# Designing an antibody Fv against an Enterococcus bacteriocin immunity protein

A helical histidine, accompanied by tyrosines and a methionine, marked this site on the Enterococcus bacteriocin immunity protein. Lysines and acidic residues lay around that patch.

Target sequence: MDKESKQLVHALYNSLGSNHEENYVELKEVLMKVYKKLDKPINDDLVMSRLVNYIYFKNLTQKLKFTEEQNQIITKMNEIAKTAGVNNAYKGYLGSVSQFD

Starting Fv: VH: QVQLVQSGAEVKKPGASVKVSCKGSGYTFTNYAIHWVRQAPGQRLEWIGEIDPDDDETYYNQKFKGRVTLTVDISASTAYMELSSLRSEDTAVYYCARGGDDIDSYRTMAVWGQGTLVTVSS VL: DVVMTQSPLSLPVTPGEPASISCRSSQSLLDSEGFYRLNWYLQKPGQSPQLLIYGASNRASGVPDRFSGSGSGTDFTLKISRVEAEDVGVYYCMQGSSESSTFGQGTKVEIK

The predicted pose of the binder on its target:
């Protein structure tokens, strides 16, 4: 049975469709990297915390805008990230794609 | 252009080993797992295993576990399949393959090498 | 573990006519995300296999729309709405997982 975190990342990825705008292409790349990590038995909470922080940073700086459906998905992703208890560990990496390598 | 190019045909005796190479080009090699599949004459396709170049994680078909070793050389963008203790039943075309670019297709075999014939005979 | 059974094993066709290939799995292929891990491949004579359909119903890039996949649970179908001469070859269904993959026996499609 797949993890809820995988299902949420998968759903967000698909909701972006074939959007060619640079920030959305970058987000799809990040989501793909995260999905591959979640496909393995690892600690979801840290990876999800980094992902949600990246998304909120891009939204705050107006580089990404989301539909109502997408925001609902992101909200559920944030609930998973909050249970991680590691939300301050890598504040210097906000907006960085390489943190998902 | 995405390509997988395999090493040339091999003729081996029973008991020997063979190592087939699969060089990827036109894409970021570490972003995709490499699958290995074989096809004996007149037979169905048979999955051998897969390797993730990012962390060397491997999965093997239990039929071949113990005789097959999958490795990668990231600097050469090349995957290798080594099969030991060869038997005549191992005579087959061996293929490498890479997944698709989409989240729903990345675990499929979307891009295939040209195949490598391995003949095991006395 | 998962047995994949195709029918028919041989399918002579006339160009322009429809063709249908059945694939049955020994257990459900539905994953927890609601996707079927069922793929279709075509191996044309003398060539490497090529991906036609993934996730039971999604056409791979470059695959003509005369090819369609359908099915659910354990029963899956590949249809060719109008067979063309270049469609000859062996069609394989495959179930995929990260730890194992299994192909069906193949269905040989040939003209007449």
């Amino acid at each position: 049975m797949d993890k809820e975190s995988k299902q949420l990342v998968h759903a967000l990825y698909n909701s972006l469709g074939s959007n060619h705008e640079e920030n959305y292409v970058e987000l799809k790349e990040v989501l793909m990297k995260v999905y591959k990590k979640l496909d393995k038995p690892i600690n979801d909470d840290l990876v999800m915390s980094r992902l949600v922080n990246y998304i909120y940073f891009k939204n705050l700086t107006q580089k990404l805008k989301f539909t109502e459906e997408q925001n609902q998905i992101i909200t559920k992703m944030n609930e998973i990230a909050k249970t991680a208890g590691v939300n301050n560990a890598y504040k210097g990496y906000l907006g960085s794609v390489s943190q998902f390598d | 252009q995405v390509q997988l190019v395999q090493s040339g045909a091999e003729v081996k005796k029973p008991g020997a080993s063979v190592k087939v190479s699969c060089k990827g080009s036109g894409y970021t090699f570490t972003n995709y797992a490499i699958h290995w599949v074989r096809q004996a004459p007149g037979q169905r396709l048979e999955w051998i295993g897969e390797i993730d170049p990012d962390d060397d994680e491997t999965y093997y078909n239990q039929k071949f576990k113990g005789r097959v070793t999958l490795t990668v050389d990231i600097s050469a963008s090349t995957a290798y399949m080594e099969l030991s203790s060869l038997r005549s039943e191992d005579t087959a075309v061996y293929y490498c393959a890479r997944g698709g670019d989409d989240i729903d297709s990345y675990r499929t075999m979307a891009v295939w090498g040209q195949g490598t014939l391995v003949t095991v005979s006395s | 573990d998962v047995v994949m059974t195709q029918s028919p094993l041989s399918l002579p066709v006339t160009p322009g006519e429809p063709a249908s290939i059945s694939c049955r799995s020994s257990q459900s292929l539905l994953d927890s995300e609601g996707f079927y891990r069922l793929n279709w491949y075509l191996q044309k004579p003398g060539q490497s296999p090529q991906l036609l359909i993934y996730g039971a119903s999604n056409r791979a890039s470059g695959v003509p729309d005369r090819f369609s996949g359908s099915g659910s649970g354990t029963d899956f179908t590949l249809k060719i709405s109008r067979v063309e001469a270049e469609d000859v070859g062996v069609y394989y269904c495959m179930q995929g997982s990260s730890e194992s993959s299994t192909f069906g026996q193949g269905t040989k499609v040939e003209i007449k």

Every structure here was modelled, and each effect on binding came from a computed interface score, with no experiment behind it. Numbering runs sequentially along each chain and follows no antibody scheme.

At the start, CDR-H3 covered target H10, Y13, M32 and Y35, CDR-H2 reached target K40, and CDR-L1 lay near the target's N-terminus. Each variant was made from the parent sequence, meaning the best design up to that point.

## CDR-H3 and the flanking loops

The first variant combined heavy-chain D102→Y and I103→T. The aspartate had grazed target Y13 and M32, while the isoleucine rested against H10, Y13, M32 and Y35. The pair was predicted to be very harmful and was dropped. No reliable pose emerged. A polar threonine may have suited the largely hydrophobic patch poorly, or the tyrosine may have crowded it.

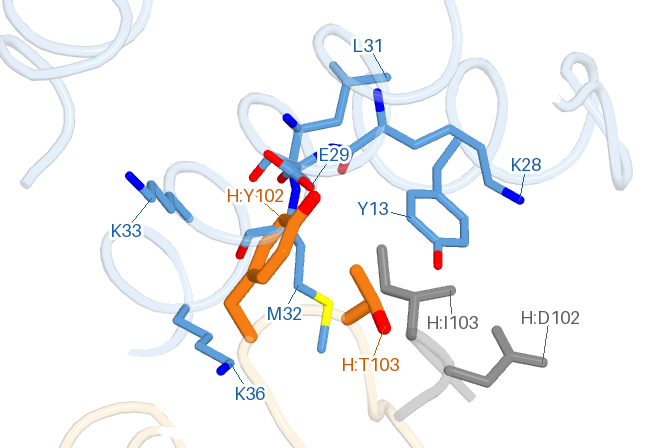
Heavy-chain D102→Y and I103→T are overlaid on the parent's pose near target Y13 and M32, with old side chains gray, new ones orange and target residues blue. In every panel, a dashed line is a polar contact in that particular model; only those that persist from model to model count as bonds in the text.

Heavy-chain E57→N replaced a salt-bridge partner of target K40, and light-chain F35→E replaced a ring lying against target H10. Together they were predicted to be harmless but no improvement, so the parent sequence stayed. The asparagine only brushed K40, and the glutamate made no lasting contact, suggesting that neither original interaction was essential.

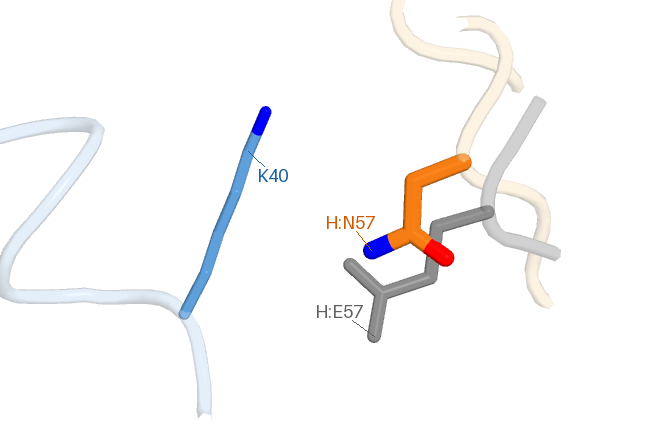
Heavy-chain E57→N is shown beside target K40.

Next came heavy-chain I103→P, on the central patch, with light-chain L30→V, which had no stable contact. This variant was expected to be a stronger binder and became the parent sequence. Proline kept the contacts with target H10, Y13, M32 and Y35, while valine stayed unengaged. Heavy-chain D102 gained a hydrogen bond to target Y13, and light-chain S32 settled against target K3. Proline may have stiffened the loop in a useful shape, though its effect was not isolated.

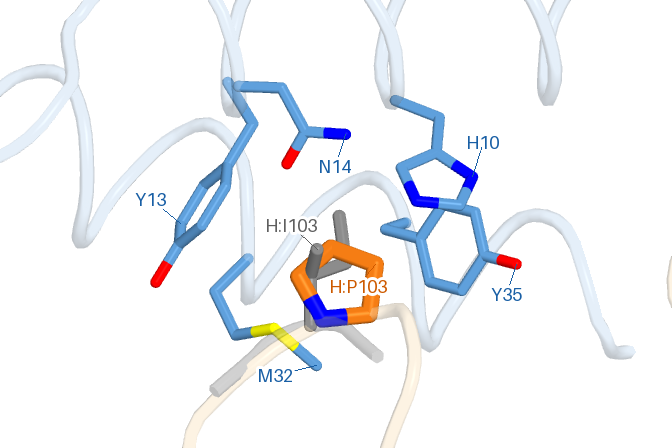
Heavy-chain I103→P appears among target H10, Y13, M32 and Y35.

Heavy-chain D102→I, made alone, changed the residue that now touched and hydrogen-bonded to target Y13. By the score it was far inferior, and it was discarded. The complex could not be modelled with confidence. Isoleucine cannot make that side-chain bond, and its branching may also have strained the loop.

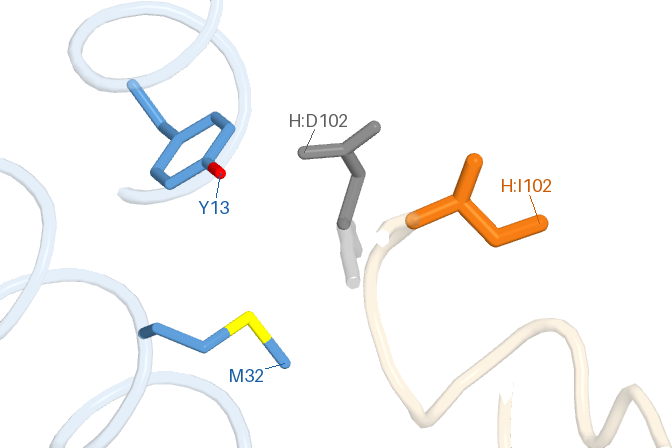
Heavy-chain D102→I is laid onto the parent's pose beside target Y13 and M32.

Heavy-chain N31→D and D101→S were tried together. The asparagine had a backbone hydrogen bond with target K36, and the aspartate lightly touched target Y13 and M32. A much weaker binder was expected, and neither mutation was kept. Without a dependable pose, the cause was unclear; heavy-chain D101 may have supported the shape of CDR-H3.

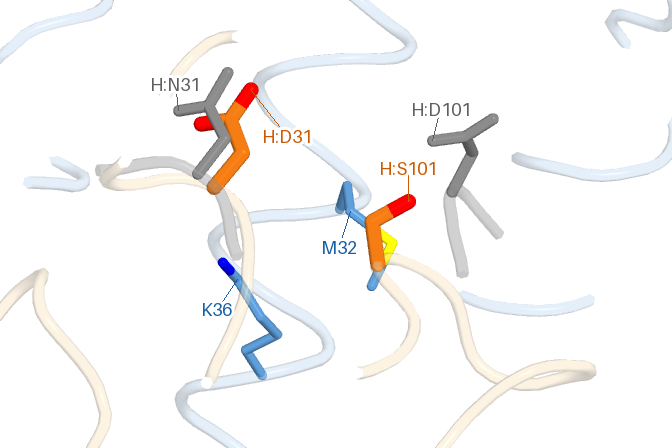
Heavy-chain N31→D and D101→S are superimposed on the parent's pose near target M32 and K36.

## The lysines around the rim

Heavy-chain E57→D shortened the acid paired with target K40. The mutation was predicted to be neutral and was not adopted. Aspartate preserved the salt bridge, although light-chain E33 lost its packing against target Q7. The flexible lysine could probably accommodate either length.

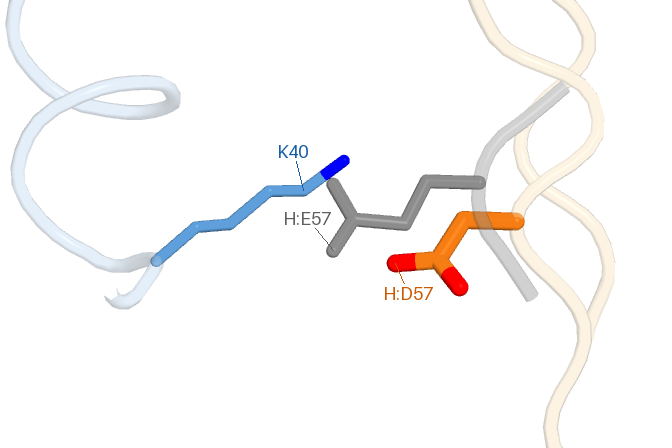
Heavy-chain E57→D is drawn with target K40.

Light-chain S32→D put a charge where serine had leaned on target K3. It was predicted to be helpful and entered the parent sequence. Aspartate retained that contact and formed a salt bridge with target K6. The new attraction apparently outweighed any repulsion from nearby target D39.

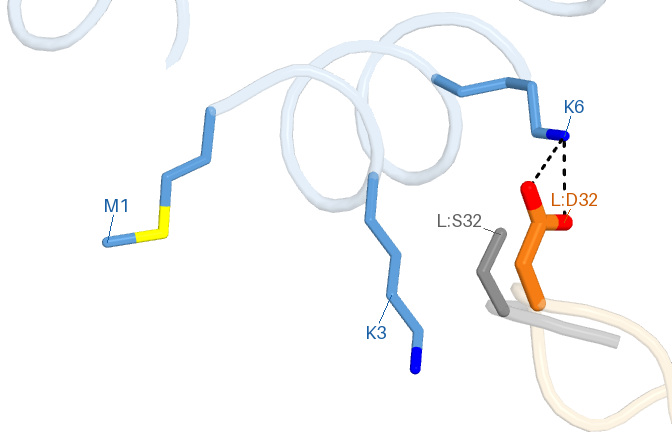
Light-chain S32→D is shown near target M1, K3 and K6.

In CDR-H1, heavy-chain N31→W was paired with Y32→D. The asparagine had its backbone hydrogen bond with target K36, which the tyrosine only skimmed. The variant was superior by the score, and both mutations were carried forward.

Tryptophan lay against target E29, while the new aspartate had no steady partner. Heavy-chain D52 gained a salt bridge to target K36, heavy-chain D101 a backbone hydrogen bond to target Y13, and heavy-chain D104 a hydrogen bond to target N14. Meanwhile, heavy-chain D102 lost its hydrogen bond to target Y13, and heavy-chain Y106 and R107 lost their polar links to target D39. The benefit may have come from the indole's broad surface, this wider resettling, or both.

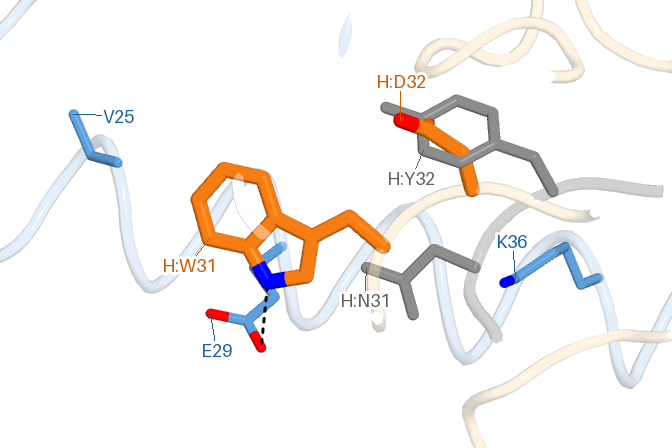
Heavy-chain N31→W and Y32→D appear with target V25, E29 and K36.

Heavy-chain Y59→Q, at a position without stable contacts, accompanied light-chain R37→Y, whose arginine by now hydrogen-bonded to target Y35. This was expected to be a weaker binder and was set aside. Neither new residue engaged the target. CDR-H3 regained the polar links it had just lost and gave up those it had just gained. Losing the arginine's bond was a plausible cause, though not separable from those shifts.

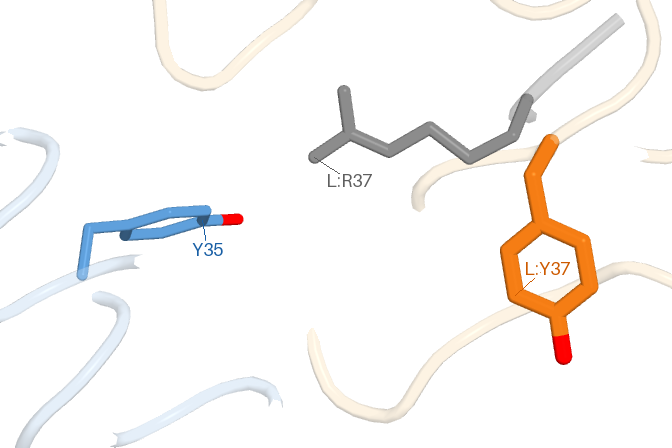
Light-chain R37→Y is shown next to target Y35.

Heavy-chain D55→G and light-chain R37→V replaced a salt-bridge partner of target K40 and the same hydrogen-bond donor to target Y35. The combination was predicted to be harmful, leaving the parent sequence unchanged. Both contacts vanished, presumably because glycine and valine lacked the necessary reach and polar groups. Either loss could have been responsible.

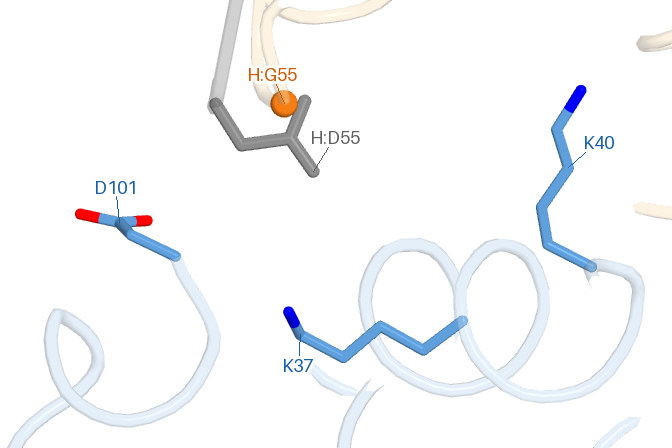
Heavy-chain D55→G is drawn with the target's K37, K40 and D101.

## The aromatic patch and its polar border

Heavy-chain D54→R reversed a charge that paired with target K36 and lay near the target's own D101. With it, heavy-chain P103→Y enlarged the residue on the central patch. The result was far inferior by the score and was rejected. No trustworthy pose was found. Tyrosine may have been too bulky, and arginine may have repelled the lysine.

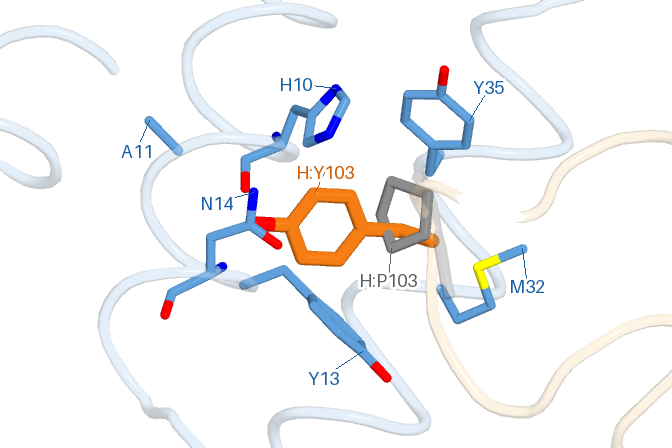
Heavy-chain P103→Y is overlaid on the parent's pose among target H10, Y13, M32 and Y35.

Heavy-chain Y106→V came with light-chain E33→R. The tyrosine had spanned target M32, Y35, K36 and D39. The glutamate had lain along target K6 and Q7 and both touched and hydrogen-bonded to H10 and Y35. These mutations were predicted to be severely harmful and were not retained. The binding geometry was uncertain, but valine probably could not cover the ring's footprint, and arginine cannot accept hydrogen bonds as a carboxylate does.

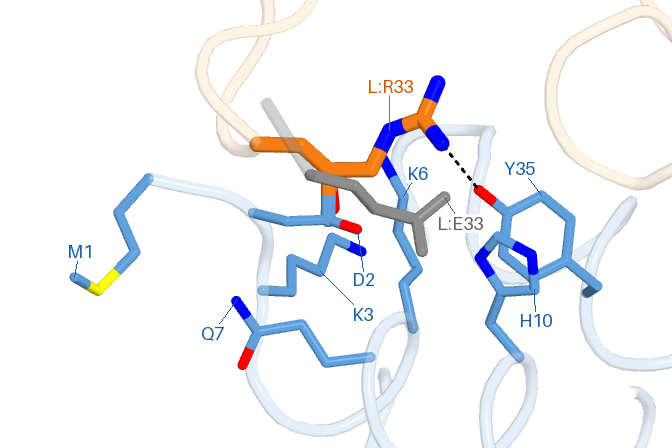
Light-chain E33→R appears near target K6, Q7, H10 and Y35.

Heavy-chain D55→Y changed an acid bridging to target K40, while heavy-chain P103→I restored the original residue on the central patch. The variant was expected to bind much more weakly and was dropped. Tyrosine contacted target K36, K37 and K40 and hydrogen-bonded to the backbone of K33; isoleucine touched the same residues as proline.

Heavy-chain Y106 and R107 recovered their polar links to target D39, but Y106 stopped packing there, heavy-chain D102 no longer packed against target Y13, and heavy-chain D104 lost its bond to target N14. Light-chain R37 also approached the like charge of target K6. The new contacts apparently could not repay the lost salt bridge, the lost rigidity, or both.

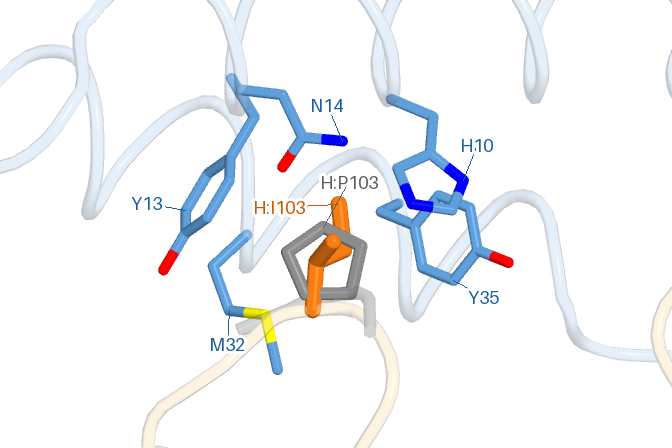
Heavy-chain P103→I is shown against target H10, Y13, M32 and Y35.

Heavy-chain D104→E lengthened the acid bonded to target H10 and N14, and light-chain D32→S reverted the one paired with target K6. By the score this was greatly inferior, so both aspartates stayed. Glutamate kept the hydrogen bonds and pressed against H10, but serine only grazed target M1, K3, K6 and Q7. The pose shifted, and heavy-chain Y106 lost its packing against target D39. The missing salt bridge probably mattered, and the longer acid may have displaced the loop.

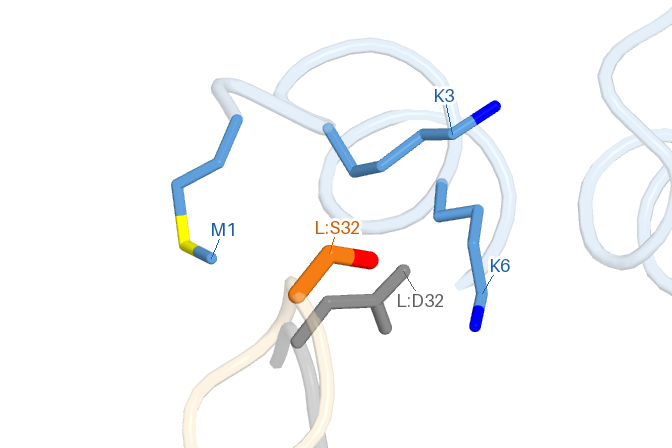
Light-chain D32→S is drawn beside target M1, K3 and K6.

Heavy-chain D102→Y and P103→V altered neighbors that rested on target Y13 and the central patch, respectively. They were predicted to be strongly harmful and were discarded. No convincing complex was obtained. As with the first variant, a large residue at heavy-chain 102 may have disrupted the loop, though valine could have contributed.

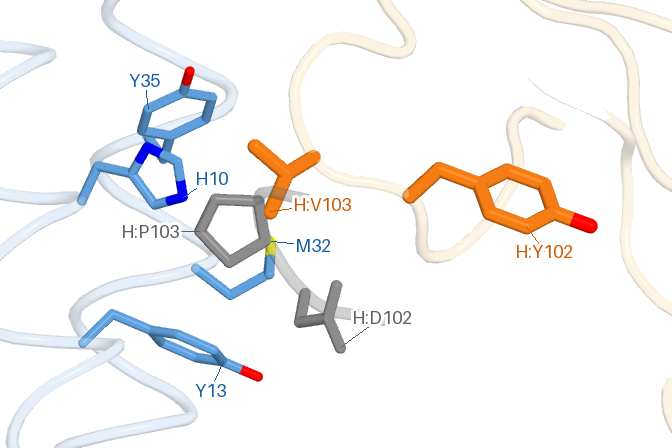
Heavy-chain D102→Y and P103→V appear with target H10, Y13, M32 and Y35.

Another variant joined heavy-chain D102→L, at the contact with target Y13, to light-chain S98→T, where serine just reached target D39. It was expected to be a far weaker binder and was not kept. Its pose was unresolved. Since the parent sequence no longer had the hydrogen bond from heavy-chain D102, aspartate's small size or charge may have mattered more than that bond.

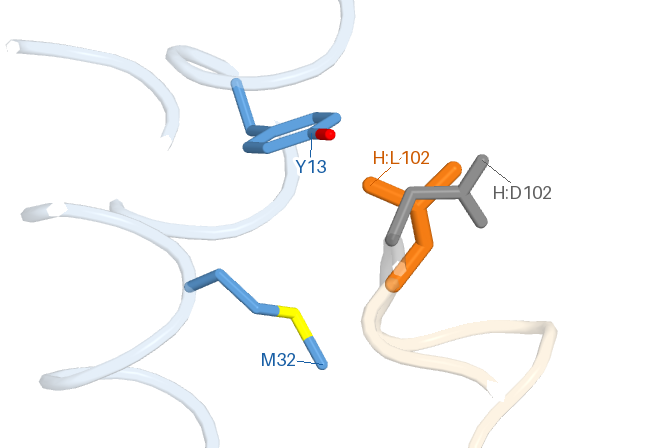
Heavy-chain D102→L is placed on the parent's pose near target Y13 and M32.

Heavy-chain Y106→N and light-chain R37→G removed the ring covering target M32, Y35, K36 and D39, along with the arginine bonded to Y35. The pair was far inferior by the score and was abandoned. The Fv could not be placed reliably, perhaps because both chains had lost support around target Y35.

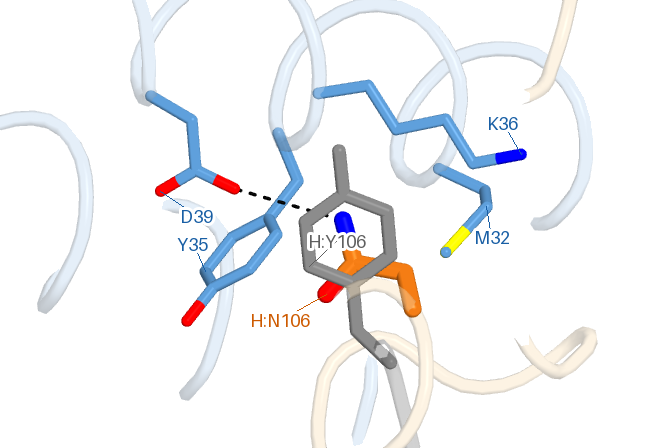
Heavy-chain Y106→N is shown with target M32, Y35, K36 and D39.

Heavy-chain R107→K was combined with light-chain F35→I. The arginine now scarcely reached target D39, and the phenylalanine lay against target H10. The mutations were predicted to be helpful, and both were kept. Lysine remained marginal at D39, isoleucine only brushed H10, and heavy-chain Y106 regained its hydrogen bond to target D39. The mutated residues' own contacts did not explain the gain; smaller side chains may have let their neighbors settle.

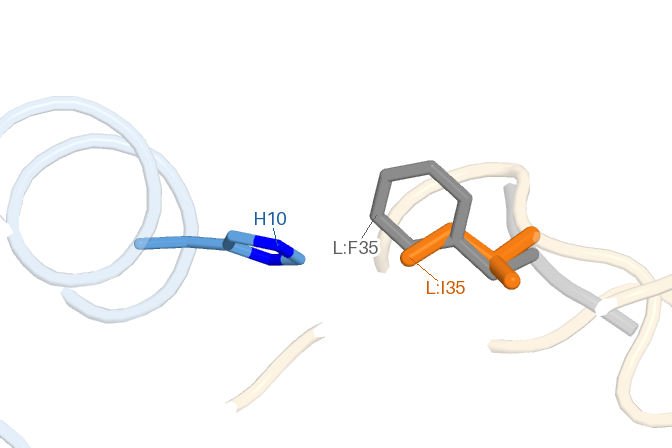
Light-chain F35→I is drawn next to target H10.

## The whole interface

That last variant was the best overall, with a confidently modelled interface, and was expected to be a much stronger binder than the starting Fv. It carried heavy-chain N31→W, Y32→D, I103→P and R107→K, plus light-chain L30→V, S32→D and F35→I.

Final Fv: VH: QVQLVQSGAEVKKPGASVKVSCKGSGYTFTWDAIHWVRQAPGQRLEWIGEIDPDDDETYYNQKFKGRVTLTVDISASTAYMELSSLRSEDTAVYYCARGGDDPDSYKTMAVWGQGTLVTVSS VL: DVVMTQSPLSLPVTPGEPASISCRSSQSLVDDEGIYRLNWYLQKPGQSPQLLIYGASNRASGVPDRFSGSGSGTDFTLKISRVEAEDVGVYYCMQGSSESSTFGQGTKVEIK

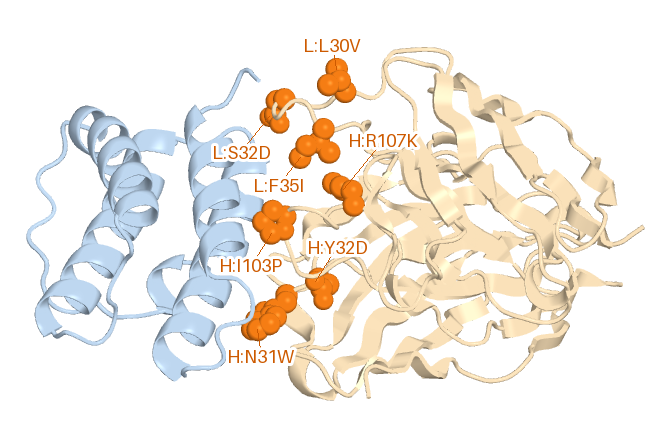
The final complex is shown with the target pale blue, the binder pale orange and the side chains that differ from the start as orange spheres.

At the center, the predictions favored a compact, rigid proline at heavy-chain 103 against target H10, Y13, M32 and Y35, flanked by aspartates at heavy-chain 102 and 104. They also favored tyrosine at heavy-chain 106, with a ring to cover the helix and a hydrogen bond to target D39. Light-chain E33 supplied hydrogen bonds to target H10 and Y35, and light-chain R37 a long donor reaching Y35.

Around the rim, they favored acids facing lysines: light-chain D32 for target K6, heavy-chain D52 for target K36 and heavy-chain D55 for target K40. A broad tryptophan at heavy-chain 31 added packing against target E29. Heavy-chain 57 and light-chain 35 were tolerant of change.

The predictions disfavored larger hydrophobic or aromatic residues at heavy-chain 102. They also disfavored variants that replaced the central proline, shrank heavy-chain Y106, removed light-chain R37 or turned interface acids into arginine, although those lessons rested on paired mutations and were less certain for any one position.